# Editing a nanobody against a YgiT-type zinc finger protein

The target is a YgiT-type zinc finger domain-containing protein, or possibly one domain of it. The site addressed here combines a loop near the N terminus with strands bearing leucines and glutamates.

Target sequence: MMPFTQCPVCSGELAEKQVEKLLRGGCHTAMICVPAEVCLHCGERLYSQDIVRRFEQIRTKLQRQEVSEFQPLGQSFRVAESGLTYDHA

Starting nanobody (VHH): QVQLVESGGGLVQAGGSLRLSCGASGTIAGLHRMGWYRQASGKQRELVASITSGGTINYADSVKGRFTISRDNAKNTVYLQMNSLKPEDTAVYYCKARQIRGRLLDDYWGQGTQVTVSS

Folding the sequences together gives this model.
Amino acid sequence: MMPFTQCPVCSGELAEKQVEKLLRGGCHTAMICVPAEVCLHCGERLYSQDIVRRFEQIRTKLQRQEVSEFQPLGQSFRVAESGLTYDHA
Amino acid sequence: QVQLVESGGGLVQAGGSLRLSCGASGTIAGLHRMGWYRQASGKQRELVASITSGGTINYADSVKGRFTISRDNAKNTVYLQMNSLKPEDTAVYYCKARQIRGRLLDDYWGQGTQVTVSS
């Protein structure tokens, strides 16, 4: 019997799952759901080469602000450090 | 590179049986998940059954109890025993092999074998 192939990080069992991936480019963040092999022990995610290429295509669109075809998901905020100061400044 | 060769397709009457085989060759180190997908005319390709090198099996609900996937790791061959065939099982059946290389997955597909189930 040949040894079976396991998680390359911890040798745990891999299961195929749909996962949410966040991708950043420029000022934008996008979320996409993709299949991955997910280690049930350590959570490491393995992606196919085609999915990795799709991530790079999306990152490029985000960096170029070509987001008109993406659905808005919500808002992101920057927490201002000056907003943590007291009212007596 | 991994090459996949399917065999065992054909024409069969409803209620009949077929056994598909898929042999993997080439740079086969790291093969993990192998399985069968099918595509009926005008439809999207769908999972039928998969099996990992460790023996973990998944079936589509539509084939549970009728189809059995098995694997001979020494021969790098996966089999699909298809019993109680229905006309709805008519499709091109594709073998797929998933290889783990480092932290990436490489997927390989066979050319497909036709299964036709007559009523």
């Amino acid at each position: 019997m040949m040894p079976f192939t396991q998680c390359p990080v911890c040798s745990g069992e891999l299961a195929e799952k749909q996962v949410e991936k966040l991708l950043r480019g420029g000022c934008h963040t996008a979320m996409i759901c993709v299949p991955a092999e997910v280690c049930l022990h350590c959570g490491e995610r393995l992606y196919s080469q085609d999915i990795v290429r799709r991530f790079e295509q999306i990152r490029t669109k985000l960096q170029r602000q070509e987001v008109s075809e993406f659905q808005p998901l919500g808002q992101s905020f920057r927490v201002a450090e000056s907003g943590l100061t007291y009212d007596h400044a | 590179q991994v090459q996949l060769v399917e065999s065992g397709g054909g024409l069969v009457q409803a209620g009949g049986s077929l056994r598909l085989s898929c042999g993997a060759s080439g740079t086969i180190a790291g093969l993990h998940r192998m399985g069968w997908y099918r595509q009926a005319s005008g439809k999207q390709r769908e999972l039928v059954a998969s099996i990992t090198s460790g023996g973990t099996i998944n079936y589509a609900d539509s084939v549970k109890g009728r189809f059995t996937i098995s694997r001979d790791n020494a021969k790098n061959t996966v089999y699909l025993q298809m019993n109680s065939l229905k006309p709805e099982d008519t499709a091109v059946y594709y073998c797929k092999a998933r290889q783990i290389r480092g932290r990436l997955l490489d997927d390989y597909w066979g050319q497909g074998t036709q299964v036709t189930v007559s009523s």

All structures and outcomes below are computed predictions, and real binding may differ. Numbering runs sequentially along each chain, not by an antibody scheme.

Initially, binder R33, R98 and R103 form salt bridges with target glutamates, while binder H32, S53, I100 and L105 rest against the loop and strands. This nanobody is the first working design, and a variant replaces the working design only if predicted affinity increases.

## 1. R33N

Predicted affinity decreases sharply with R33N in CDR1. The arginine forms a salt bridge with target E37, whereas the variant cannot be placed reliably on the target. A short, neutral asparagine probably lacks both the reach and the charge for this glutamate.

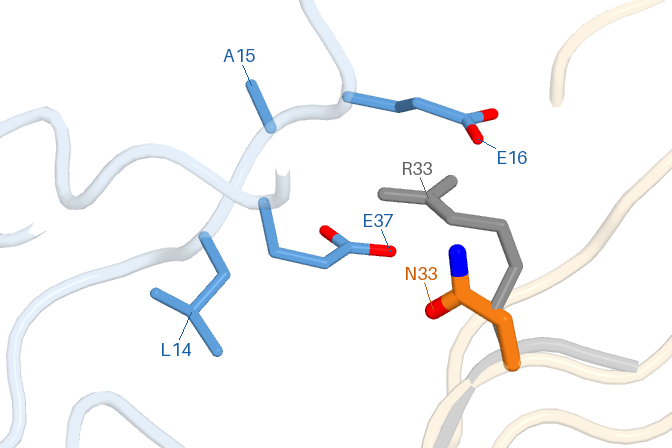
R33N laid onto the earlier design's pose near target L14, A15, E16 and E37, with the old side chain gray, the new one orange and target residues blue. Dashes in these pictures mark polar contacts in a single prediction; the description keeps to bonds found in a majority of the models.

## 2. L105M

L105M, in CDR3, decreases predicted affinity. Methionine still touches target E37, L46, Y47 and S48 and keeps the backbone hydrogen bond to Q49, but loses the one to Y47. A new bond from the backbone of binder G30 to target T5 apparently does not compensate.

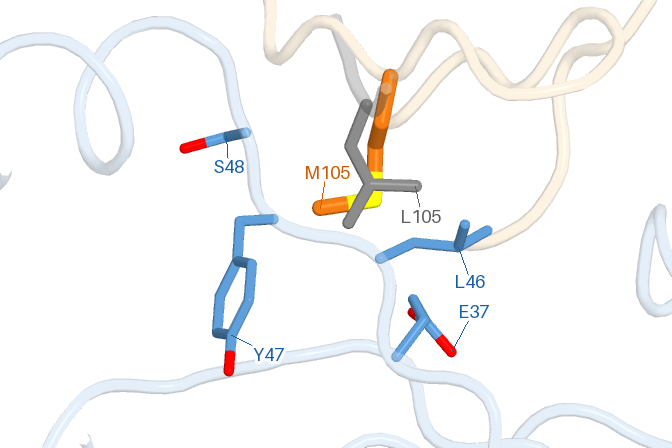
L105M beside target E37, L46, Y47 and S48.

## 3. S53G

With S53G in CDR2, predicted affinity is essentially unchanged, so serine stays. Its contact with target F4 nearly vanishes with glycine, while binder H32 gains one with target E37. The changes may offset each other, or both may matter little.

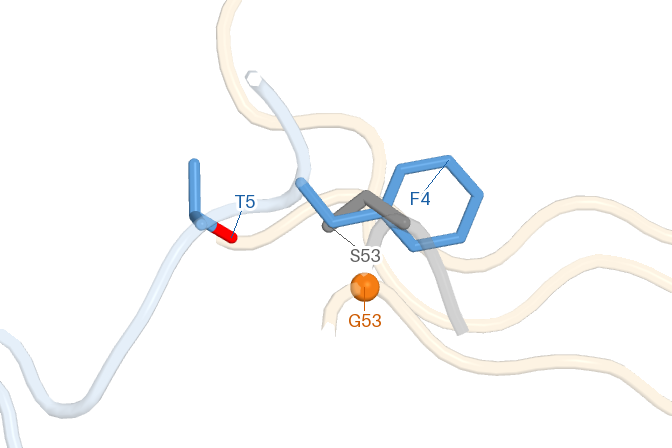
S53G with target F4 and T5.

## 4. L105V

L105V brings a large decrease in predicted affinity. Leucine's side-chain contacts and backbone bonds to target Y47 and Q49 give way to an uncertain binding arrangement. Valine is also hydrophobic, but it is shorter and branches next to the backbone, so shape seems to matter here.

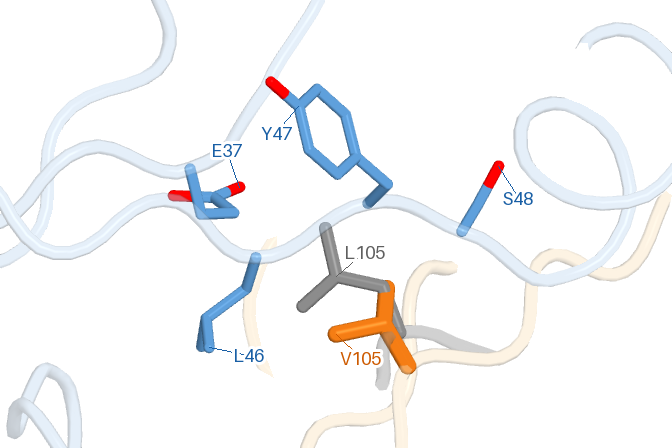
L105V with target E37, L46, Y47 and S48.

## 5. R33Y

For R33Y, predicted affinity decreases steeply. Tyrosine cannot form the salt bridge to target E37, and no dependable complex emerges. Taken with asparagine, this suggests that neither bulk nor hydrogen bonding replaces the positive charge.

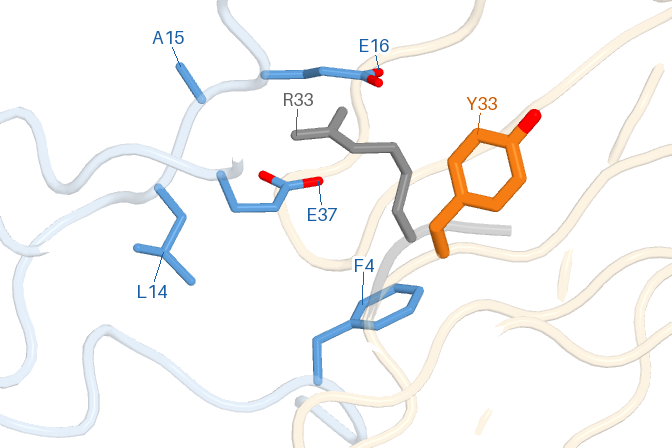
R33Y among target F4, L14, A15, E16 and E37.

## 6. R98Y

The CDR3 edit R98Y greatly decreases predicted affinity. Arginine pairs with target E16 and E37, and without it the nanobody's placement becomes doubtful. This acidic patch appears to need positive charge from CDR3 as well as CDR1.

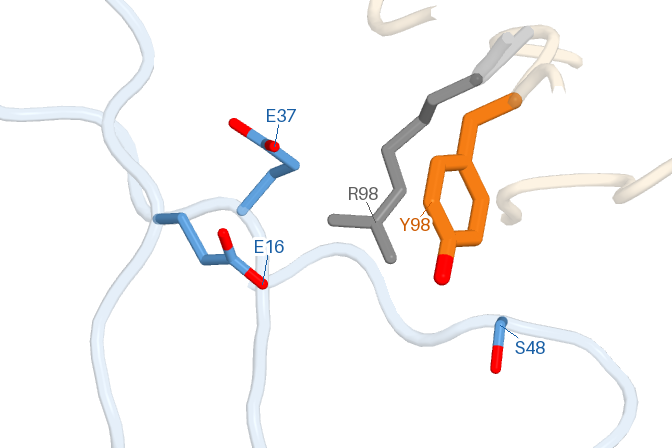
R98Y near target E16, E37 and S48.

## 7. T56I

Predicted affinity holds about level with T56I in CDR2, and the edit is not kept. Isoleucine lies against target E13, which threonine only grazes, and binder H32 gains contact with target E37. These added contacts bring no evident benefit.

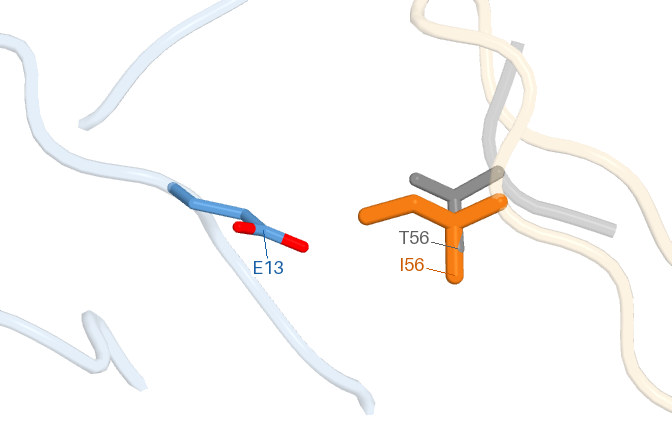
T56I beside target E13.

## 8. G102Y

G102Y in CDR3 decreases predicted affinity. Both residues make only marginal contact with target P8, so the contacts do not explain the result. Glycine may permit a loop shape that tyrosine disfavors.

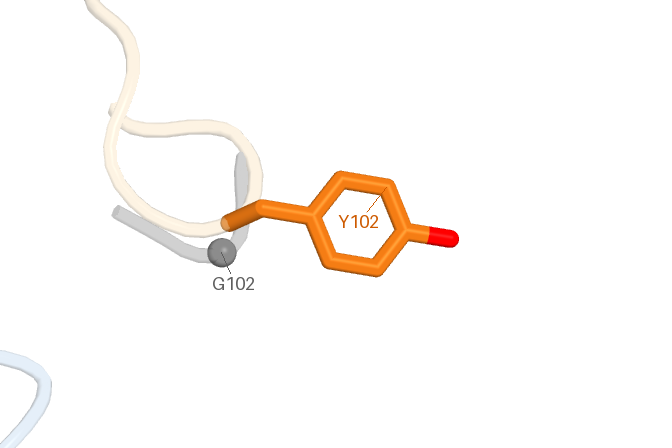
G102Y, with no target residue close enough to be drawn.

## 9. H32R

A large decrease in predicted affinity follows H32R in CDR1. Histidine hydrogen-bonds to the backbone of target T5 and leans on L14, while the variant has no well-defined position on the target. Despite the nearby glutamates, a long, charged side chain seems ill suited to this partly nonpolar spot.

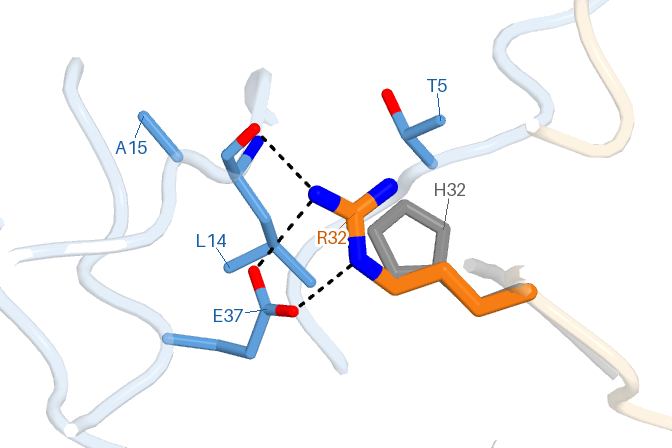
H32R with target T5, L14, A15 and E37.

## 10. H32F

Predicted affinity increases with H32F, which enters the working design. Phenylalanine gives up the hydrogen bond but fits against target T5, L14 and E37. Together with the arginine result, this suggests that the position rewards a flat, nonpolar ring more than a hydrogen bond donor.

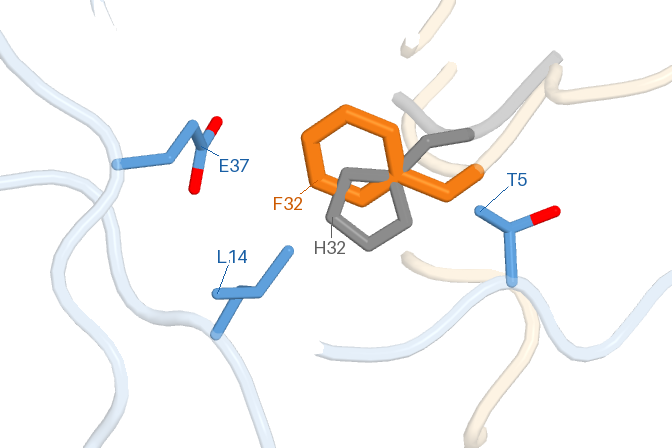
H32F with target T5, L14 and E37.

## 11. G54K

Adding G54K in CDR2 increases predicted affinity, and the edit is carried forward. Glycine hardly reaches target F4, whereas lysine extends along F4, Q6 and E13. Elsewhere, binder M34 meets target M2, and binder N73 contacts target M1 and forms a backbone hydrogen bond with it. The gain may reflect this broader interface, since no salt bridge to E13 appears.

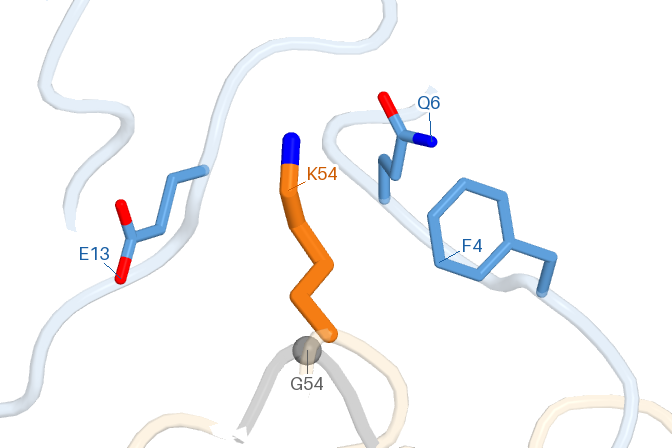
G54K near target F4, Q6 and E13.

## 12. I100Q

With I100Q in CDR3, predicted affinity decreases sharply. Isoleucine sits against target T5, L14 and L46. Glutamine retains only L46 of these and hydrogen-bonds to the backbone of Q6. Binder F32, R33 and M34 also lose close packing with target L14, E16 and M2, respectively, although binder L105 regains a backbone bond to target Q49. A polar amide probably disrupts a hydrophobic cluster, at a cost the added bonds cannot repay.

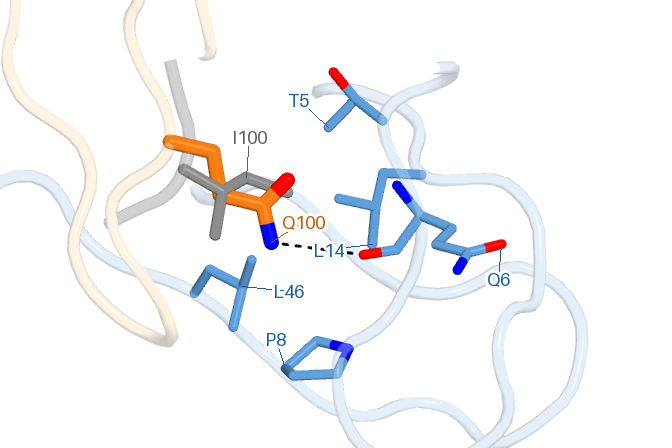
I100Q among target T5, Q6, P8, L14 and L46.

## 13. R33K

R33K decreases predicted affinity. In the working design, arginine now forms salt bridges with target E16 and E37, lies against E16 and hydrogen-bonds to the backbone of L14. Lysine keeps only the salt bridges. Charge thus seems to be part of the requirement, with arginine's broad guanidinium group supplying the rest.

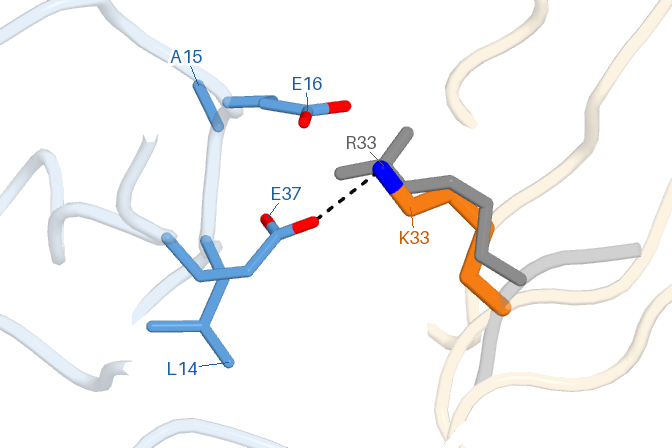
R33K with target L14, A15, E16 and E37.

## 14. D106V

D106V in CDR3 leaves predicted affinity much as it is, and aspartate is retained. Neither residue touches the target consistently. The backbone bond between binder N73 and target M1 disappears, which suggests that it contributes little.

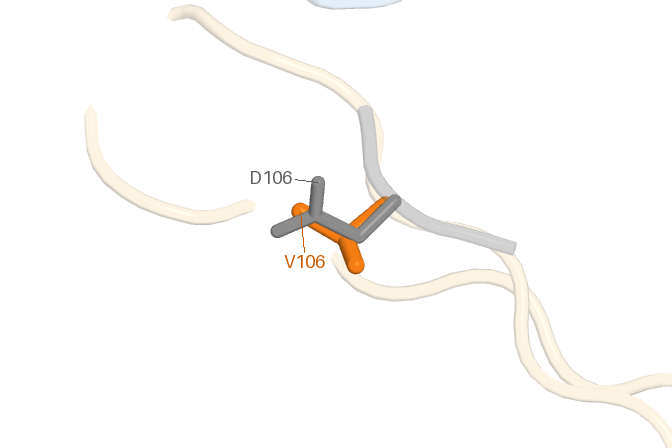
D106V, with no target residue near enough to be shown.

## 15. S53I

Predicted affinity increases with S53I, and this variant becomes the working design. Serine touches target F4 and hydrogen-bonds to the backbone of T5, whereas isoleucine rests on T5 as the nanobody shifts. Binder I100 gains contact and a backbone hydrogen bond with target F4. Binder K54 trades its packing against target Q6 and E13 for a hydrogen bond to Q6, and binder M34 leaves target M2. Since glycine here makes little difference, serine seems dispensable, and the gain may come from the new fit around a larger, nonpolar side chain.

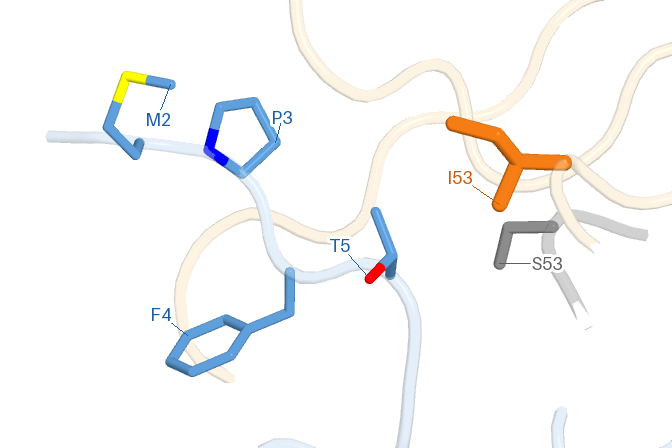
S53I beside target M2, P3, F4 and T5.

## 16. R33N

Applied to the updated working design, R33N decreases predicted affinity and is not kept. The salt bridges to target E16 and E37 are lost, and asparagine hydrogen-bonds to the backbone of P3 as the nanobody repositions. Binder Y37 and L47 now touch target F4, and binder S50 touches target P3, but binder F32 loses target T5, L14 and E37. This alternative arrangement may explain why the decrease is smaller than in variant 1.

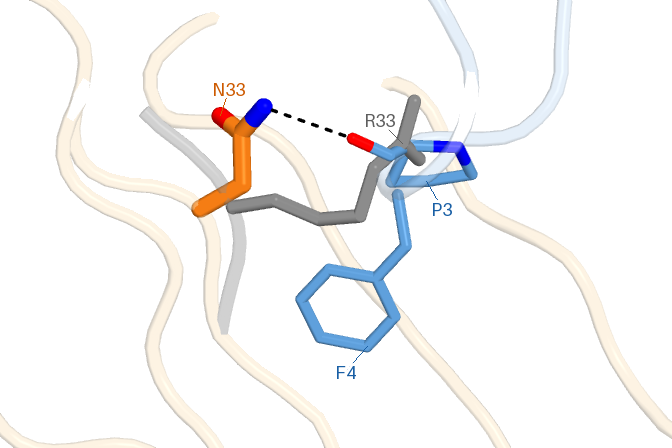
R33N near target P3 and F4, with the old binder laid onto the new pose.

## What the target wants from a binder

The best design is variant 15, which carries H32F, S53I and G54K. Its predicted affinity is far higher than that of the starting nanobody, and its interface is modelled with confidence.

Final sequence: QVQLVESGGGLVQAGGSLRLSCGASGTIAGLFRMGWYRQASGKQRELVASITIKGTINYADSVKGRFTISRDNAKNTVYLQMNSLKPEDTAVYYCKARQIRGRLLDDYWGQGTQVTVSS

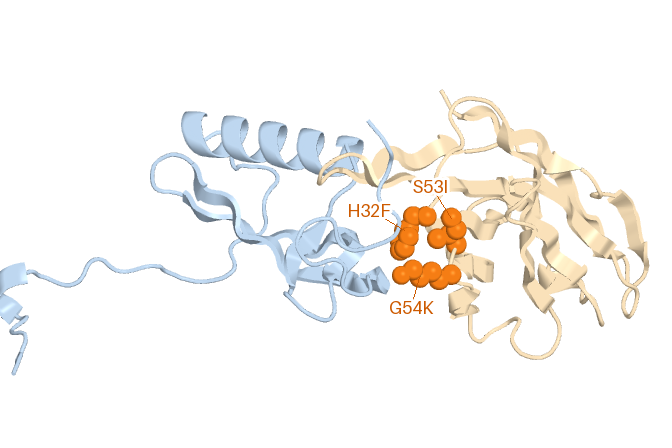
The whole final complex, with the target pale blue, the binder pale orange and the side chains changed by H32F, S53I and G54K as orange spheres.

The predictions favor arginines at binder positions 33 and 98, facing target E16 and E37. Every neutral replacement tried is costly, and even lysine falls short at 33. Binder R103 pairs with target E44, though its importance is untested.

Around these charges, the predictions favor closely fitted nonpolar side chains: phenylalanine at 32 against target T5, L14 and E37, isoleucine at 53 against T5, isoleucine at 100 against F4, P8 and L46, and leucine at 105 along L46 to S48. Binder positions 100 and 105 also hydrogen-bond to the target backbone, and lysine at 54 provides the reach to target Q6.

The changes to avoid are removing the charge at binder position 33 or 98, placing arginine at 32 or glutamine at 100, exchanging leucine at 105 for methionine or valine, and replacing glycine at 102 with bulky tyrosine.